Student: The target is an archaeal PRC-barrel domain-containing protein: MVLELNVTERKDVITKDGKKIGTLIGANVDTKTWTVLTLVVEVFKEVIEDLKIKKSVLKAPKITLKTDIVSVVGDVVQLSVDIKELKDYI

The starting binder is a nanobody: QVQLVESGGGLVQAGGSLRLSCAASRSVLSKLVVGWYRQAPGKQRELVADIGTDGSTRYADSVKGRFTIARDNAKNTAYLQMNSLKPEDTAVYYCNAGLDTRLFLSLWGQGTQVTVSS

Predicted complex (target, then binder):
């Protein structure tokens, strides 16, 4: 089973090529292993348009990202991929 | 999605007691740190008490000795016993349940009003 949890402190999410795509708002956690499966990111509207994400599948301006592409979690969430590659990890 | 539902709030005279409950809609609380927070009008939300997965507890100085946090993992519920209530304890009380990780992931309840009359 998957549990969606929220962050207590929002963090900016930055691609490898330095583009701020939005803020981290939560994560999906597997309740069998208690491991983080994906991050939930609230994204800027222009990022949704640039990535050509179908608005019909979005109830809010948020995406889920696979944790494979998270490089560093500190004051920001640093991704290990450029913005053009981001769609492959949603 | 798991929901946290607070109950047990209400109006009470100073010196009285209330017991707040926080029930999760699924059996997940045993793996989470459960905390109670409160927010009075015009003030920031503040931690009142929390209880870790190992049973360790913390209390705000303003409630130490008067409030007791507990959990009942079999009932998937956490409790805040509030004794010797004072008017300054008047606030909306929120349950929070979270993972103790770098991301500080958690889940909030809707809140329950506690009003202490003099």
């Amino acid at each position: 089973m998957v549990l969606e949890l929220n962050v207590t402190e929002r963090k900016d999410v930055i691609t490898k090529d330095g583009k701020k795509i939005g803020t981290l708002i939560g994560a999906n956690v597997d309740t069998k292993t208690w491991t983080v499966l994906t991050l939930v990111v609230e994204v800027f509207k222009e990022v949704i348009e640039d990535l050509k994400i179908k608005k019909s599948v979005l109830k809010a301006p948020k995406i889920t990202l696979k944790t494979d592409i998270v490089s560093v979690v500190g004051d920001v969430v640093q991704l290990s991929v450029d913005i053009k590659e981001l769609k492959d990890y949603i | 999605q798991v929901q946290l539902v607070e109950s047990g709030g209400g109006l009470v005279q100073a010196g009285g007691s209330l017991r707040l409950s926080c029930a999760a809609s699924r059996s997940v609380l045993s793996k989470l740190v459960v905390g109670w927070y409160r927010q009075a009008p015009g003030k920031q939300r503040e931690l009142v008490a929390d209880i870790g997965t190992d049973g360790s507890t913390r209390y705000a100085d303003s409630v130490k000795g008067r409030f007791t946090i507990a959990r009942d993992n079999a009932k998937n519920t956490a409790y805040l016993q509030m004794n010797s209530l004072k008017p300054e304890d008047t606030a909306v009380y929120y349950c929070n349940a979270g993972l103790d990780t770098r991301l500080f992931l958690s889940l909030w309840g809707q809140g329950t009003q506690v009003t202490v009359s003099s």

Where do they meet?

Tutor: On a largely hydrophobic surface built mainly from target strands. Numbering each chain sequentially, without an antibody scheme, the binder's CDR1 gathers around target Trp34, while CDR3 covers Leu5, Val7 and Val29 and forms backbone hydrogen bonds with Asn6 and Thr8. All structures and outcomes here are computed predictions, and real binding may differ.

Student: The first round is p.Leu105Met. Binder Leu105 rests against target Leu5, Val7, Gly26 and Ala27. What happens?

Tutor: The modelled interaction gets weaker, so the starting design stays. No reliable placement emerges. Methionine is also hydrophobic, but its longer, unbranched chain may fit this spot less snugly.

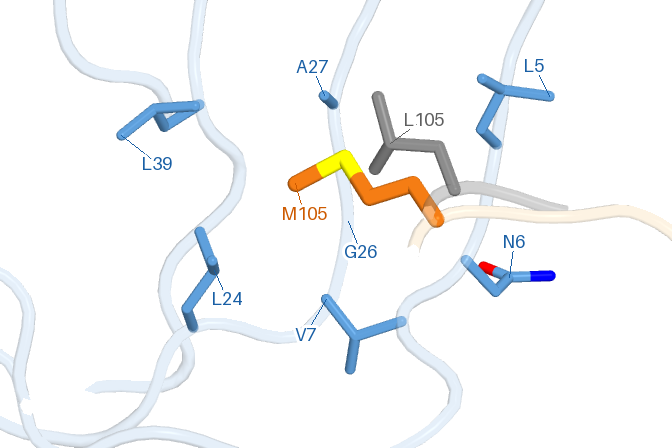
Close-up of p.Leu105Met, with the old side chain gray, the new one orange, and target residues including Leu5, Val7 and Ala27 blue. Only one of the repeated predictions is pictured each time, with dashes for its possible hydrogen bonds; the text follows the consensus of the predictions, so the two can differ.

Student: What about p.Ser106Glu? The serine pairs its backbone with target Asn6.

Tutor: This design is more likely to bind, by the model, and becomes the best so far. Glu106 keeps that pairing and also lies against target Thr8, so extra reach probably helps. Binder Leu103 picks up target Val36, while Leu105 leaves Gly26.

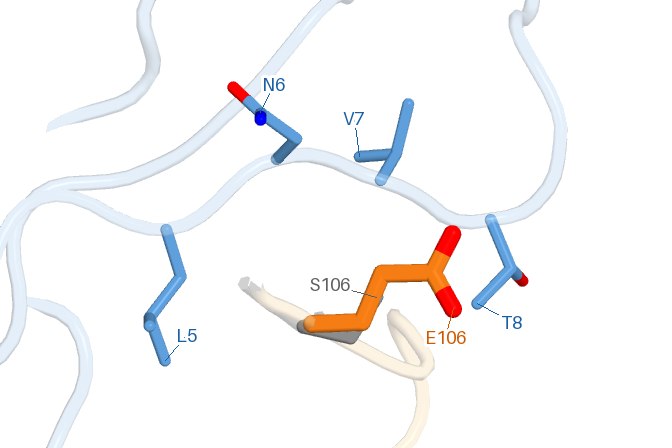
Close-up of p.Ser106Glu with target Asn6, Val7 and Thr8.

Student: And p.Leu105Phe, where leucine now touches target Leu5, Val7 and Ala27?

Tutor: Predicted binding weakens greatly, and we keep leucine. The binder's position becomes uncertain, perhaps because a rigid ring is too bulky here.

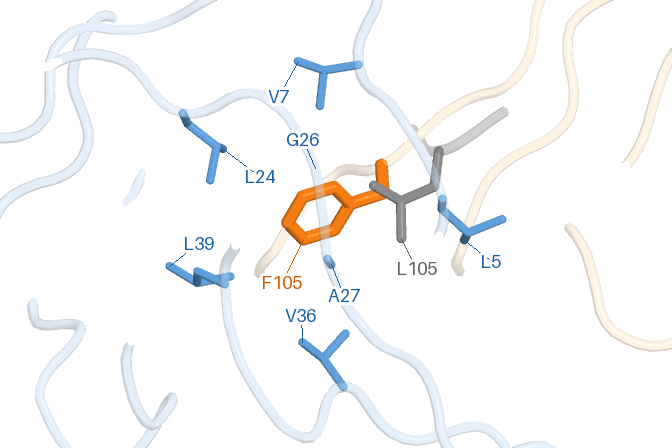
Close-up of p.Leu105Phe with target Leu5, Val7, Ala27 and their neighbors.

Student: Next come p.Lys31Asn and p.Phe104Met together. Lys31 leans on target Trp34, and Phe104 hydrogen-bonds to target Thr8 through its backbone.

Tutor: The modelled interaction gets stronger, and both carry forward. Asn31 still touches Trp34 and adds a hydrogen bond to it, while Met104 preserves the backbone bonds. The new bond is a plausible cause, but neither mutation is isolated.

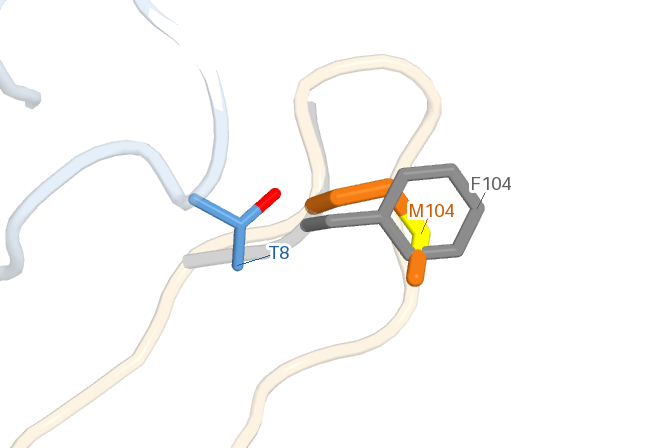
Close-up of p.Phe104Met with target Thr8.

Student: How does p.Leu107Ser fare? That leucine only grazes target Leu5.

Tutor: It is much less likely to bind, by the model, and is dropped. Ser107 has no lasting contact, and the binder shifts: Arg102 replaces Met104 in pairing with target Thr8, and Leu103 loses target Val36 and Val73. Leu107 may support the loop's shape.

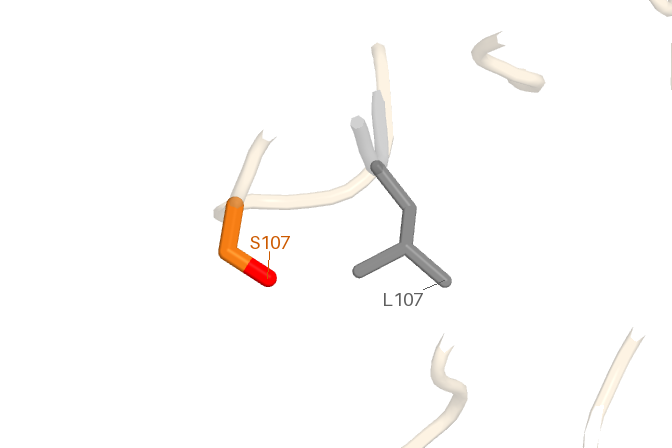
Close-up of p.Leu107Ser, with the old binder laid onto the new pose and no target residue near enough to draw.

Student: Then p.Leu103Glu, at a residue sitting on target Val36 and Val73?

Tutor: The predicted interaction becomes far weaker, so leucine remains. Glu103 finds no steady partner, and binder Leu99 loses target Val29, though Glu106 gains a hydrogen bond to target Thr8. A charge is probably unwelcome among these valines.

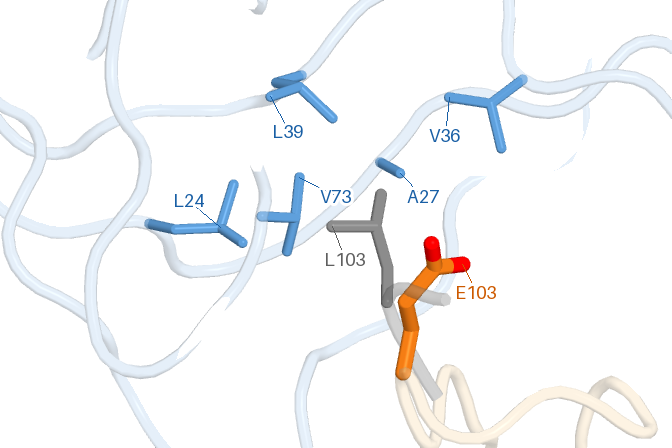
Close-up of p.Leu103Glu with target Leu24, Val36 and Val73.

Student: What does p.Leu105Ile do against target Leu5, Val7 and Ala27?

Tutor: It makes binding much less likely in the model and is discarded. Ile105 keeps Leu5 and Ala27 but misses Val7. The binder moves, its Leu32 and Leu99 leave target Trp34, and Met104 loses its backbone pairing with target Thr8. Isoleucine matches leucine in size, so branching nearer the backbone may be the trouble.

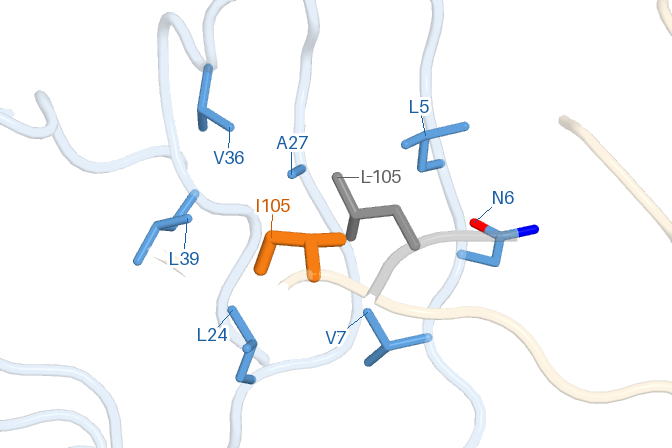
Close-up of p.Leu105Ile with target Leu5, Val7 and Ala27.

Student: In CDR1, Leu32 touches target Trp34. What about p.Leu32Met?

Tutor: The modelled interaction strengthens, giving a new best design so far. Met32 reaches target Leu5 as well as Trp34, so its flexible length seems to bridge them. Elsewhere, binder Thr101 meets target Val36, and Leu103 trades Val36 for target Leu24.

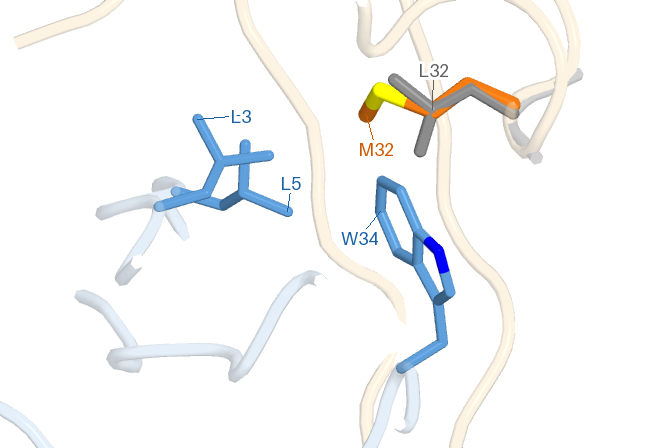
Close-up of p.Leu32Met with target Leu3, Leu5 and Trp34.

Student: Another round pairs p.Val28Thr with p.Leu105Val. Val28 contacts target Leu3, and Leu105 still covers Leu5, Val7 and Ala27.

Tutor: By the model, this pair is far less likely to bind, and neither stays. There is no dependable pose. Threonine adds polarity to a greasy contact and valine shortens the reach at 105; either could be responsible.

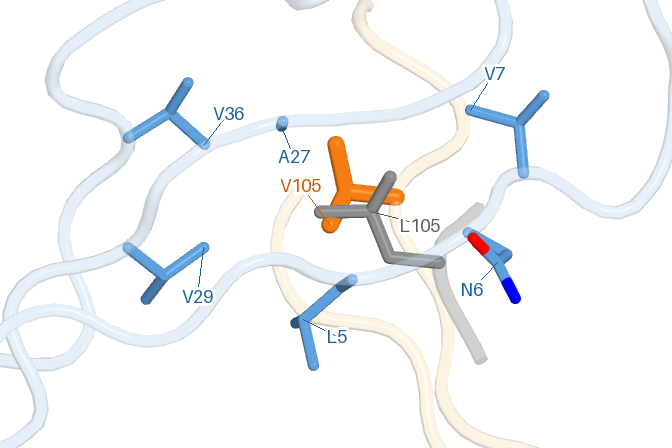
Close-up of p.Leu105Val with target Leu5, Val7 and Ala27.

Student: And p.Leu99Met with p.Leu107Pro? Leu99 nestles among target Leu5, Val29 and Trp34, while Leu107 brushes Leu5.

Tutor: The computed interaction is much weaker, so both are rejected. Met99 keeps the same partners, but Pro107 holds none, and the binder slides, pulling Leu103 off target Leu24 and Val73. Arg102 pairs with target Thr8, as it does with Ser107. That resemblance points toward position 107 without clearing Met99.

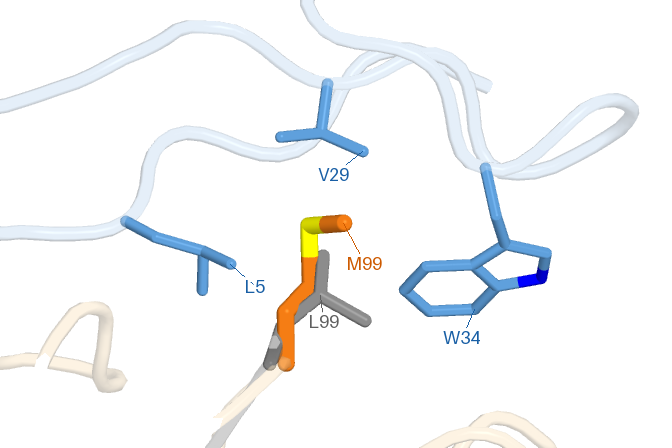
Close-up of p.Leu99Met with target Leu5, Val29 and Trp34.

Student: Suppose p.Leu105Arg replaces the leucine on target Leu5, Val7 and Ala27.

Tutor: Binding becomes far less likely, by the model, and Leu105 stays. The complex has no trustworthy arrangement. A long, charged side chain presumably suits neither the shape nor the chemistry of this patch.

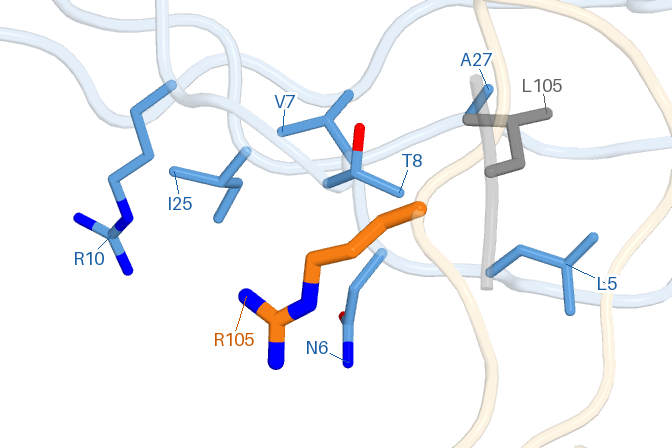
Close-up of p.Leu105Arg laid onto the earlier design's pose, with target Leu5, Val7, Arg10 and Ala27.

Student: Now take p.Asn31Asp, p.Thr101Asn and p.Leu105Pro. Asn31 hydrogen-bonds to target Trp34, Thr101 touches Val36, and Leu105 has its usual partners.

Tutor: The modelled interaction weakens sharply, and none is kept. The binder cannot be placed with confidence. Proline could distort the backbone between the residues pairing with target Asn6 and Thr8, but the other mutations may contribute.

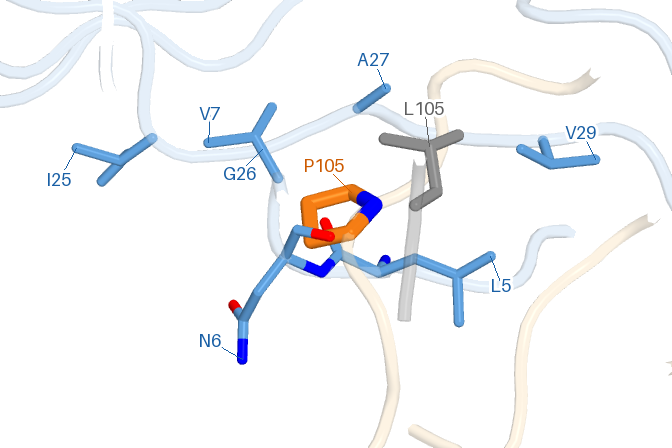
Close-up of p.Leu105Pro laid onto the earlier design's pose, with target Leu5, Asn6, Val7 and Ala27.

Student: What comes of p.Leu107Phe, given leucine's faint contact with target Leu5?

Tutor: A much weaker predicted interaction, so it is set aside. No convincing pose appears. Target contacts don't explain this sensitivity; leucine may be the size that lets the binder's own loop settle.

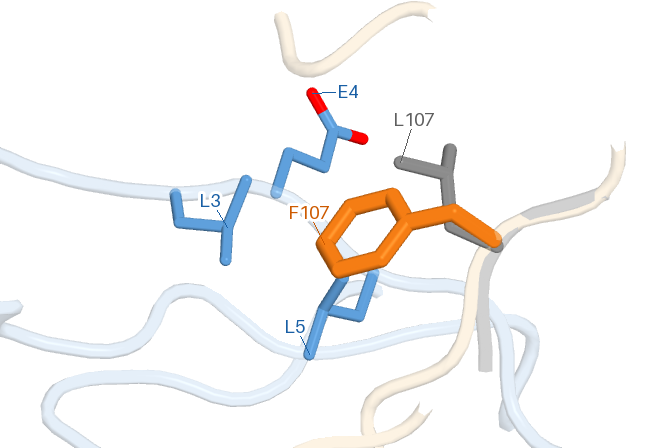
Close-up of p.Leu107Phe laid onto the earlier design's pose, with target Leu3, Glu4 and Leu5.

Student: Consider p.Met32Leu, p.Thr101Leu and p.Glu106Arg together. Met32 spans target Leu5 and Trp34, Thr101 meets Val36, and Glu106 engages Asn6 and Thr8.

Tutor: The model makes this design far less likely to bind, and the best so far stands. Leu32 loses Leu5, Leu101 scarcely reaches Val36, and Arg106 retains glutamate's contacts. Undoing the earlier gain at 32 probably costs something, but the thinner packing at 101 or the charge reversal could matter too.

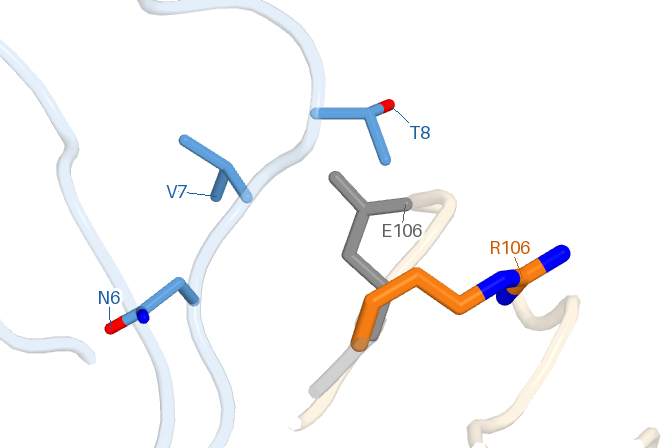
Close-up of p.Glu106Arg with target Asn6, Val7 and Thr8.

Student: How about p.Asn31Val alone? Asparagine both touches and hydrogen-bonds to target Trp34.

Tutor: The modelled interaction gets much weaker, so asparagine stays. Val31 still lies against Trp34 but cannot make that side-chain bond, suggesting that polar recognition matters here.

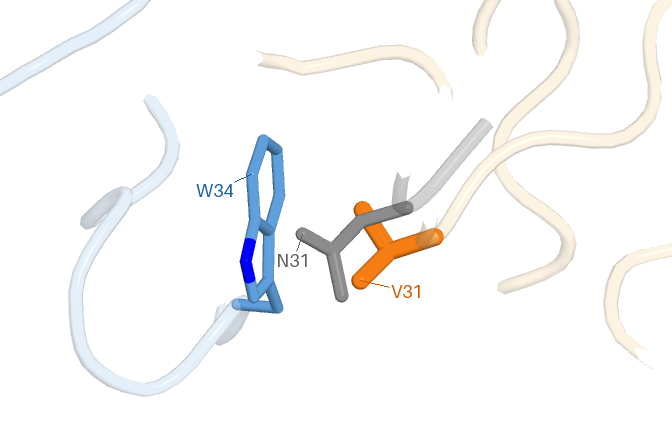
Close-up of p.Asn31Val with target Trp34.

Student: What about p.Asp100Gly, p.Arg102Phe and p.Leu103Ile? Asp100 has no stable target contact, Arg102 rests on target Val70, and Leu103 on Leu24 and Val73.

Tutor: Together they are more likely to bind, by the model, and all carry forward. Phe102 spreads across target Val36, Leu39, Thr67 and Val73. Ile103 keeps leucine's partners, Gly100 stays clear of the target, and Met104 gives up a hydrogen bond to Thr8. Burying the ring is an attractive explanation, though glycine might also ease the turn, and their shares are unknown.

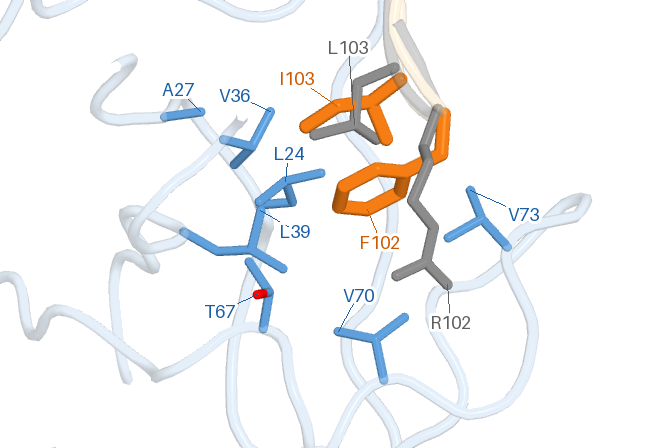
Close-up of p.Leu103Ile and p.Arg102Phe with target Leu24, Val36, Leu39, Thr67 and Val73.

Student: And p.Val28Leu with p.Phe102Ile? Val28 touches target Leu3 and Trp34, and Phe102 covers the patch you just described.

Tutor: Predicted binding gets weaker, and neither is adopted. Leu28 keeps only Trp34, Ile102 just skims Val73, and binder Arg26 loses target Met1. Both positions shed packing, so either may explain it.

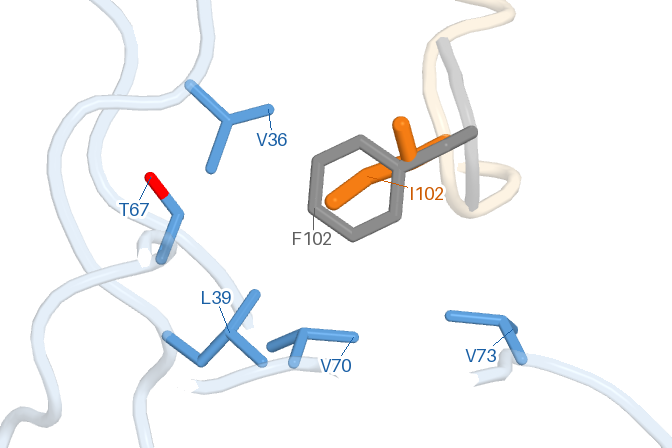
Close-up of p.Phe102Ile with target Val36, Leu39, Thr67 and Val73.

Student: Which design is best overall?

Tutor: The one carrying p.Lys31Asn, p.Leu32Met, p.Asp100Gly, p.Arg102Phe, p.Leu103Ile, p.Phe104Met and p.Ser106Glu. Its interface is confidently predicted, and by the model it is far more likely to bind than the start.

Its sequence is: QVQLVESGGGLVQAGGSLRLSCAASRSVLSNMVVGWYRQAPGKQRELVADIGTDGSTRYADSVKGRFTIARDNAKNTAYLQMNSLKPEDTAVYYCNAGLGTFIMLELWGQGTQVTVSS

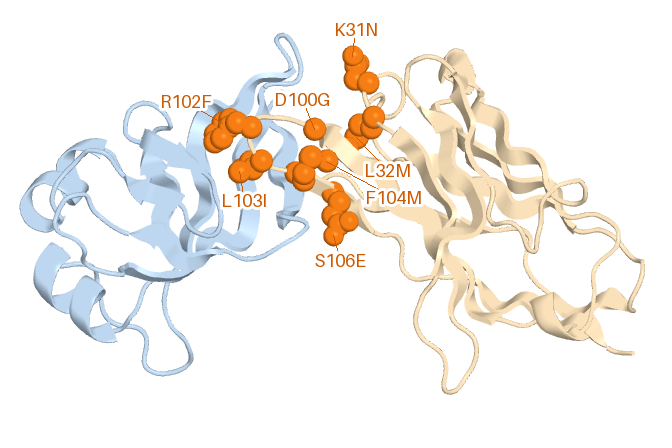
The whole final complex, with the target pale blue, the binder pale orange, and side chains that differ from the start as orange spheres.

Student: So what does this target want from a binder?

Tutor: The predictions favor a CDR3 whose backbone pairs with target Asn6 and Thr8 through binder positions 106 and 104, with glutamate preferred over serine at 106. Between them they favor leucine at 105, seated on target Leu5, Val7 and Ala27; even similar hydrophobic residues fare worse.

Around target Trp34, they favor a hydrogen-bonding asparagine at binder 31 and a methionine at 32 that also reaches target Leu5, supported by binder Val28 and Leu99. On the patch around target Val73, they favor leucine or isoleucine at binder 103 and, with less certainty, an aromatic ring at 102.

They argue against charge at 103 or 105, against giving up the hydrogen bond at 31, and against replacing Leu107, which appears to matter although it hardly meets the target.